Researcher: The target is ribosomal RNA large subunit methyltransferase H from Alphaproteobacteria. Its site combines strands with neighbouring helices, and the binder is a 94-residue minibinder.

Target: MSVSEQAESQAATAALRIAEEARFFADRAHPAATRIVLDGRGRNLTSPEFATFLRAEAEAGAPEIACLIGGPDGHGEETRRSARLVLALGAMTWPHRLVRIMLLEQIYRAVTIIVNHPYHRS

Starting binder: SESTIFIIDPRRLLKILKLYEEKGGEEGQEEIFDKIREIFENMFEKVVKRDDDPRMVEFADKFFEVMPKDKDKDYLNNAATPRETIEKYAKKNS

Co-folded model of the target and the binder:
Amino acid sequence: MSVSEQAESQAATAALRIAEEARFFADRAHPAATRIVLDGRGRNLTSPEFATFLRAEAEAGAPEIACLIGGPDGHGEETRRSARLVLALGAMTWPHRLVRIMLLEQIYRAVTIIVNHPYHRS
Amino acid sequence: SESTIFIIDPRRLLKILKLYEEKGGEEGQEEIFDKIREIFENMFEKVVKRDDDPRMVEFADKFFEVMPKDKDKDYLNNAATPRETIEKYAKKNS
Repeated sequence: MSVSEQAESQAATAALRIAEEARFFADRAHPAATRIVLDGRGRNLTSPEFATFLRAEAEAGAPEIACLIGGPDGHGEETRRSARLVLALGAMTWPHRLVRIMLLEQIYRAVTIIVNHPYHRS
Repeated sequence: SESTIFIIDPRRLLKILKLYEEKGGEEGQEEIFDKIREIFENMFEKVVKRDDDPRMVEFADKFFEVMPKDKDKDYLNNAATPRETIEKYAKKNS
């Protein structure tokens, strides 16, 4: 498992900033990766549902699973359309730095559910 | 830093699942969980840089306390899950 980050774009418009972020993701993700896009308009999954999704993609032979967290401008339509899953962490607005921590915890929790470890208490 | 990408290797995920299924005893399965936990604790540390926002560093340090390396700690009484920690900060900031 790995993480990469990009400094805040200095581009003049939101559209240009979004495009620069999309190129950052395309440069780092396998072209055939299963993409999970973090967006507040996405689905709210329970932790078991998220674990089921990750396991299913892995068993289907996905070469890579990539979770994409955009900057303050969010994601463009093309990035959202590339997603196998557009995921929200509830209905509230979260700072992007906190979103990456929460997502990492949910990935850990999903792995413990897959291997039936008691960390997750539902 | 404003945008982040996490990369998960599905082959390693399936390998962990296979090793867990092959190890039938509690000791073998607990050893696998200890390795998984250590990997994620290291990733939490990488995600939260110490010279980042001091409040975010403090917040992440409390996450690491919730993932104890030692079972002797009072896990059930004093442990805060990452979700509980986030909820406390959300109340404080709302």

Modeller: The binder's strand pairs with target strands around S4 and C67, while its helices cover the target helix running from H96 to V115. All structures and binding changes here are computational predictions, not measurements.

Researcher: Each round is compared with the parent sequence, the best design so far. What do the binder swaps S1F, T4L and I8A do?

Modeller: That variant is expected to be a weaker binder. F1 and L4 find new contacts, but A8 keeps only its backbone hydrogen bond, losing packing against target I65 and I107. Shortening it may leave a cavity.

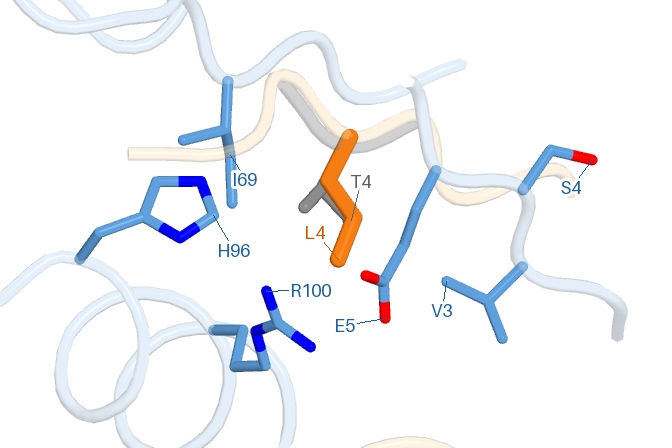
T4L near target V3, I69 and R100, with the old side chain gray, the new orange and target residues blue. Each close-up shows one of several predicted models, with close polar atoms joined by dashes; a bond that most other predictions lack is treated as absent in the text.

Researcher: What about F44I and I86V?

Modeller: Predicted binding is about the same, so the parent sequence stays. Binder I44 retains target L104 but gives up E105, while V86 trades target L98 for W94. Smaller hydrophobic residues seem tolerated here.

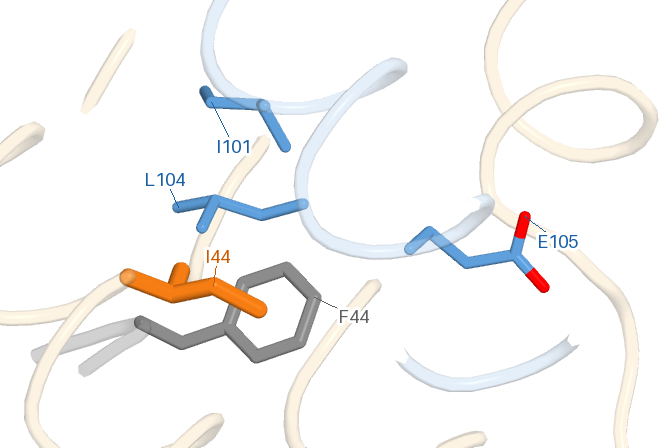
F44I beside target I101, L104 and E105.

Researcher: And F33Q, I36W and P82N?

Modeller: Expect a weaker binder. Q33 and W36 add hydrogen bonds to target H117 and the Y108 backbone, respectively, but binder F40 loses target M1 and I107. Tryptophan now touches both, so it may be crowding its neighbour.

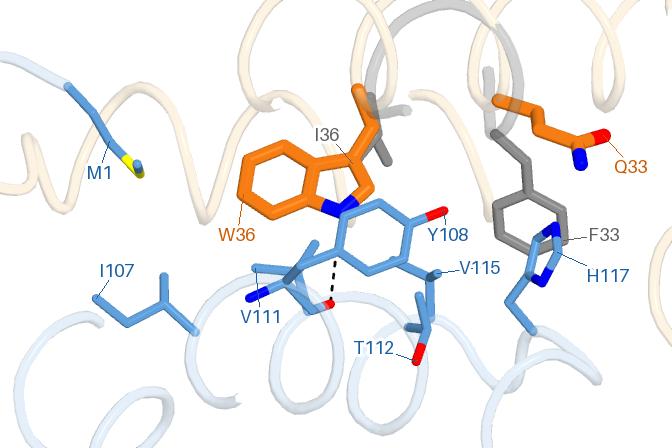
I36W and F33Q with target M1, I107, Y108 and H117.

Researcher: How do I5L, F6D and E21V fare?

Modeller: This is expected to be a far weaker binder, and it cannot be placed reliably on the target. Binder F6 lay against target I69, L103 and L104, where burying aspartate's charge would probably be costly, though that swap isn't isolated.

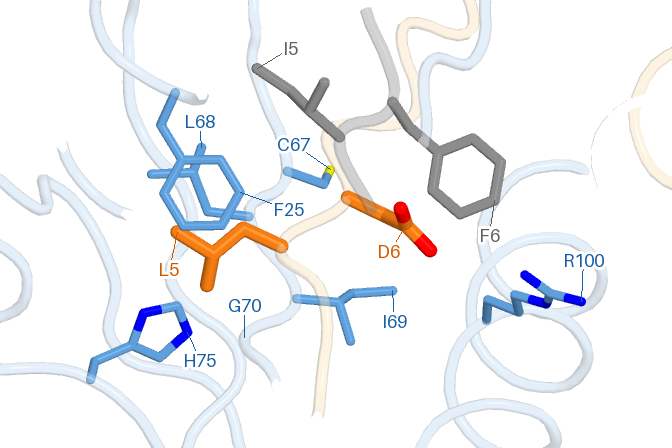
I5L and F6D overlaid on the parent's pose, near target F25, C67 and I69.

Researcher: What happens with F33L, F63W and L76F?

Modeller: Expected binding is essentially unchanged. Binder F76 reaches target Y108 and T112, but L33 loses target H117, and W63 shifts from target I101 to E105. Gains and losses may cancel, and nothing is kept.

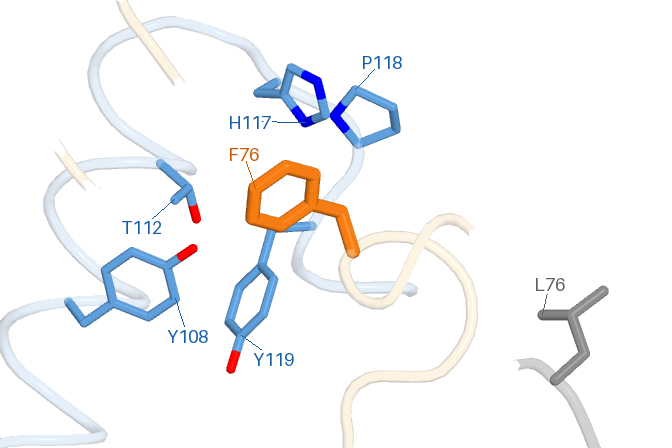
L76F near target Y108 and T112, with the old binder overlaid on the new pose.

Researcher: And V47I, F63I and P68T?

Modeller: This is expected to be a stronger binder and becomes the parent sequence. I47 still meets target R100, I63 moves from target I101 to E105, and T68 makes no lasting contact. Binder T4 also gains a hydrogen bond to target E5. The contacts don't single out a cause.

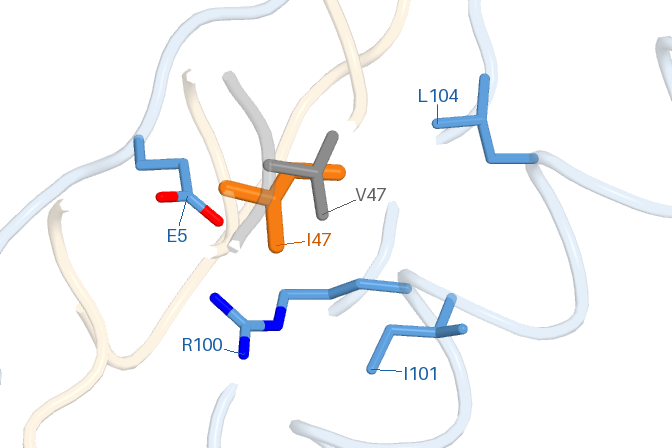
V47I beside target R100, I101 and L104.

Researcher: What do E30K, D51E and V66E do?

Modeller: They should give a comparable binder by prediction, so the parent sequence stands. K30 drops the hydrogen bond to target H117, E51 preserves the salt bridges to target R97 and R100, and E66 only grazes target Y119.

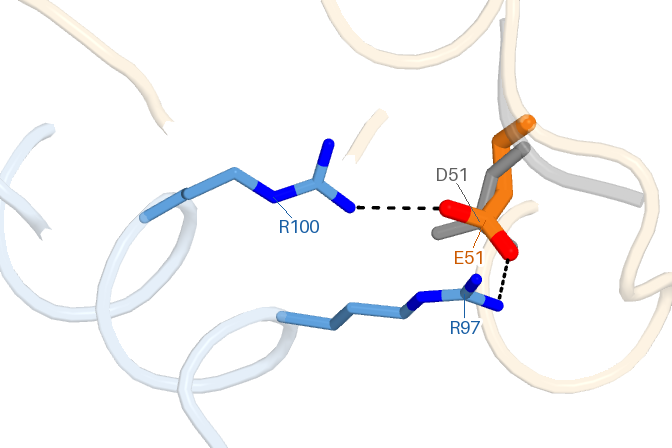
D51E with target R97 and R100.

Researcher: Suppose D51E comes with F6I and I7N?

Modeller: A stronger binder is expected, and all three swaps carry forward. I6 touches less of the target than phenylalanine did but reaches its I107. N7 keeps its backbone pairing and adds hydrogen bonds to target E64 and the R28 backbone, so an amide seems to suit this polar spot. E51 keeps the same salt bridges, which suggests the strand swaps matter more.

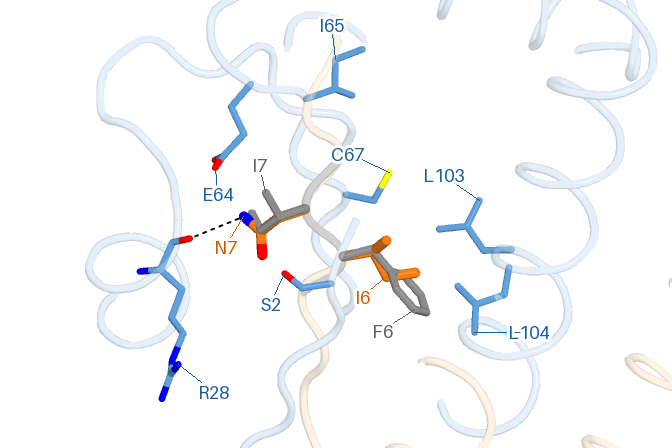
F6I and I7N among target R28, E64, L103 and L104.

Researcher: How about P10L and L17K?

Modeller: Together they give what is expected to be a stronger binder, the new parent sequence. L10 adds packing against target E57 and a backbone hydrogen bond with target P63, plausibly because leucine has the backbone NH that proline lacks. K17 still rests on target I114 and V115.

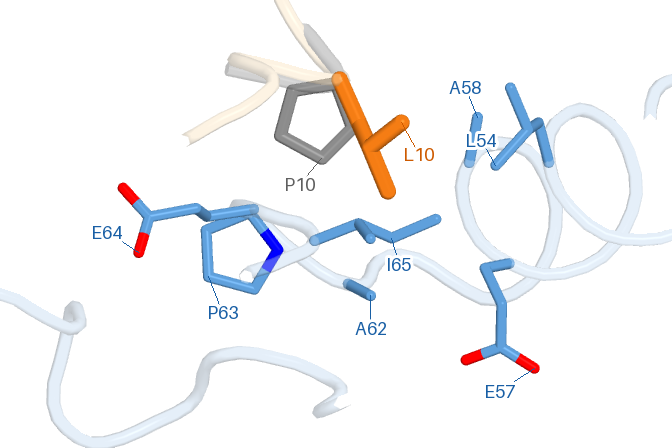
P10L near target E57, A58 and P63.

Researcher: And S3P, T4L and K73L?

Modeller: The prediction is a weaker binder. All three add packing, but L4 cannot make threonine's hydrogen bond to target E5, and binder I8 loses target L54. T4L was also in an earlier losing round, which casts suspicion on it without isolating it.

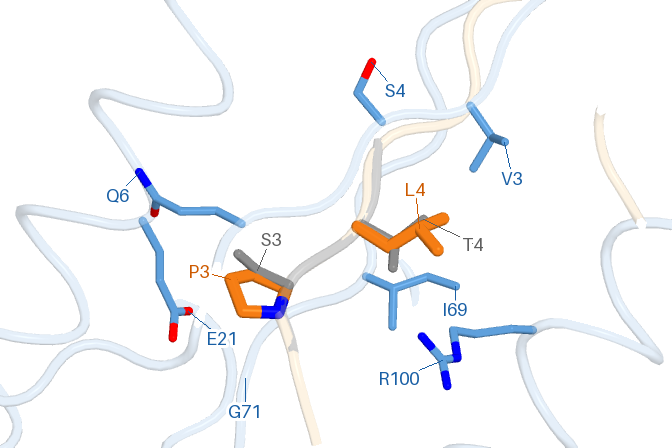
S3P and T4L beside target V3, Q6, E21 and I69.

Researcher: What comes of M67L, R83G and I86Y?

Modeller: A much weaker binder is expected. L67 loses methionine's packing and backbone hydrogen bond with target Y108. Binder positions 83 and 86 have no persistent target contact before or after, although glycine could destabilise their helix.

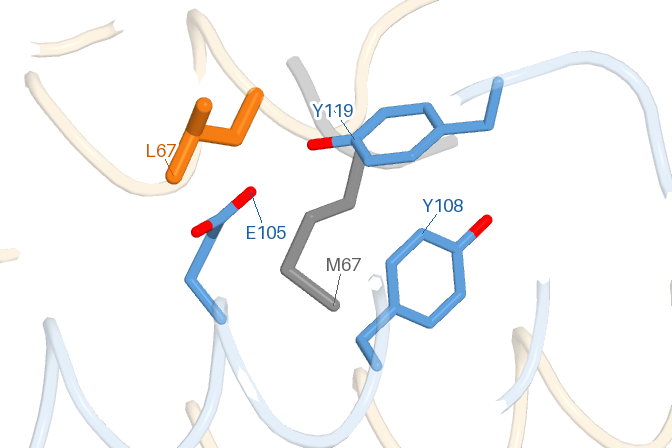
M67L with target E105, Y108 and Y119.

Researcher: What about I47A, R50P and N78I?

Modeller: These are expected to make a weaker binder. A47 no longer reaches target V3, P50 loses target E5, and I78 stays off the interface. Proline may also distort the binder's helix.

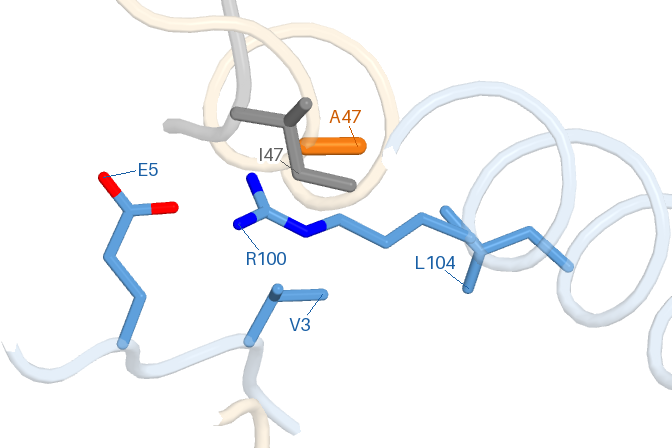
I47A near target V3, E5 and R100.

Researcher: And L14Y with R83A?

Modeller: That pair is predicted to yield a weaker binder. Y14 touches target A58 just as leucine did, and position 83 remains out of steady contact, so the contacts don't explain the drop.

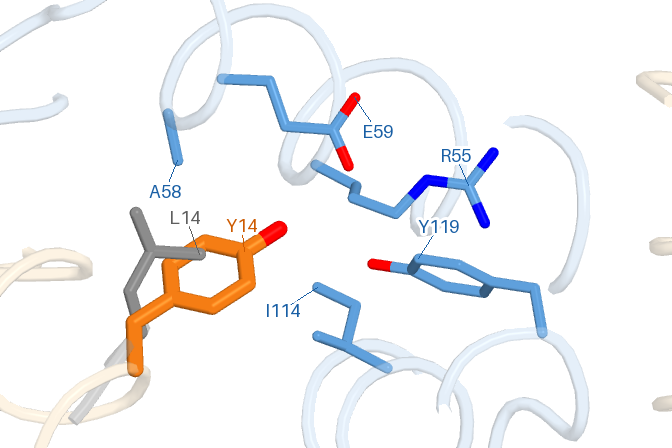
L14Y beside target R55, A58 and E59.

Researcher: How do I5M, F33Y and M67E fare?

Modeller: Expect a far weaker binder. M5 loses packing with target S4, F24 and A66. Y33 gains a hydrogen bond to the target's N116 backbone but leaves its Y108 and T112, and E67 only brushes target Y108. Thinner hydrophobic packing in both regions is a likely cause.

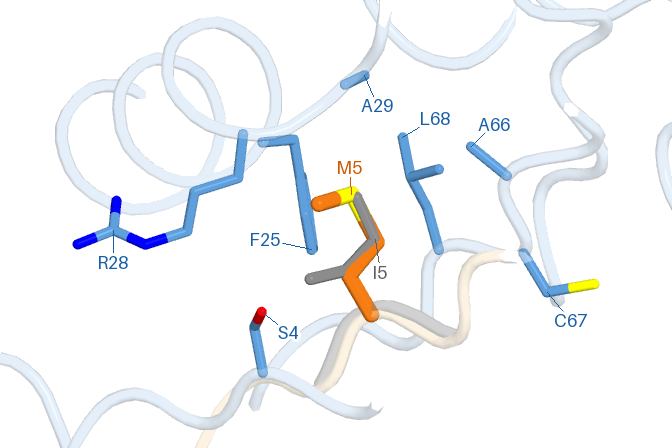
I5M among target F25, R28, A66 and L68.

Researcher: What do Y75K and A79F do?

Modeller: No real change is predicted, and the parent sequence stays. Neither position engages the target steadily, before or after.

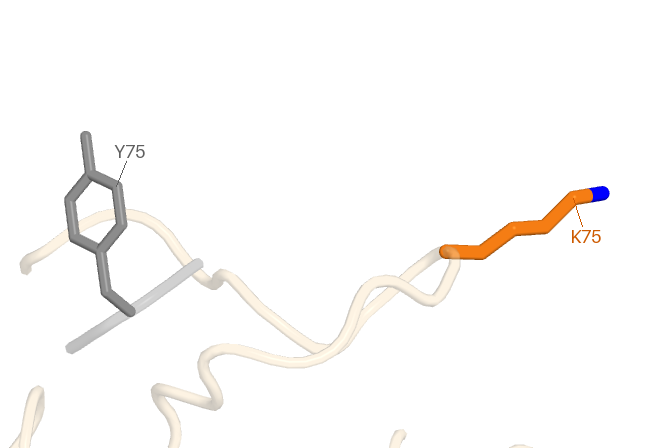
Y75K with the old binder overlaid on the new pose, and no target residue close enough to draw.

Researcher: And I8E, F40E and A90S?

Modeller: The result is expected to be a much weaker binder, with no dependable bound arrangement. Binder I8 and F40 both lay against target M1 and I107, while position 90 had no regular partner. Glutamates would probably shed water in that hydrophobic patch with little compensation.

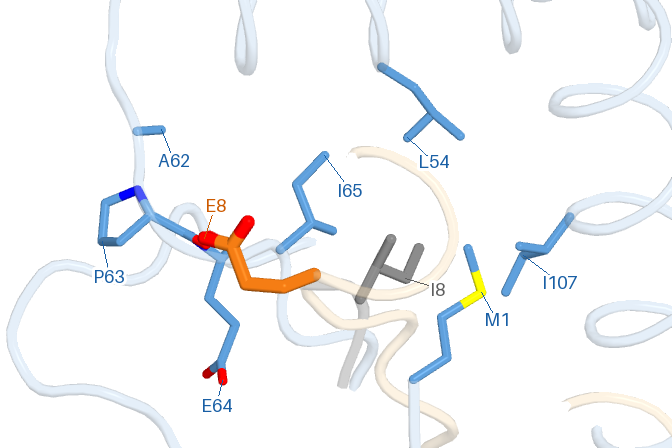
I8E overlaid on the parent's pose, near target M1, L54, I65 and I107.

Researcher: What happens with L10K and I39F?

Modeller: A far weaker binder is predicted. K10 gains hydrogen bonds to the target backbone at G61 and A62 but gives up packing with target E57, E64 and I65, while F39 loses target M1. The new bonds apparently cannot repay those losses.

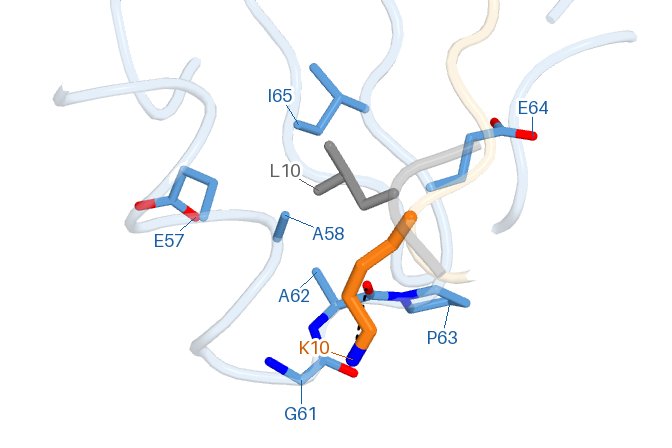
L10K beside target G61, A62, P63 and I65.

Researcher: Which design is best overall?

Modeller: The one carrying F6I, I7N, P10L, L17K, V47I, D51E, F63I and P68T. It is expected to be a far stronger binder than the start, and its interface is predicted with confidence.

Final binder: SESTIINIDLRRLLKIKKLYEEKGGEEGQEEIFDKIREIFENMFEKIVKREDDPRMVEFADKIFEVMTKDKDKDYLNNAATPRETIEKYAKKNS

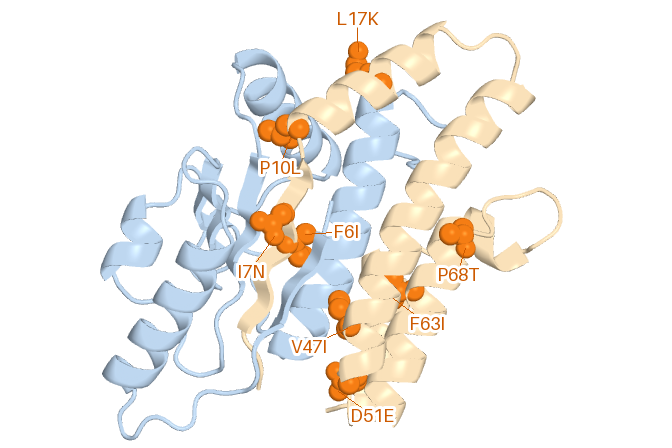
The final complex, with the target pale blue, the binder pale orange and side chains that differ from the start as orange spheres.

Researcher: So what does this target want from a binder?

Modeller: The predictions favor a backbone-paired strand with hydrophobic side chains at binder positions 5, 6 and 8, facing target F25, L104 and I65 respectively. Hydrogen-bonding residues suit positions 4 and 7, and leucine at 10 offers both packing and a backbone NH.

On the binder's helices, they favor F33, I36, F40 and M67 around target Y108, and isoleucine at 47 against target V3 and R100. Acidic residues at 51 and 52 complement the target's R97 and R100 patch.

Because swaps came in groups, the cautions are inferences: avoid charges at binder positions 6, 8, 10, 40 and 67, alanine at 8 or 47, tryptophan at 36, and replacing T4 or M67. An added hydrogen bond seems a poor trade when it costs the surrounding hydrophobic packing.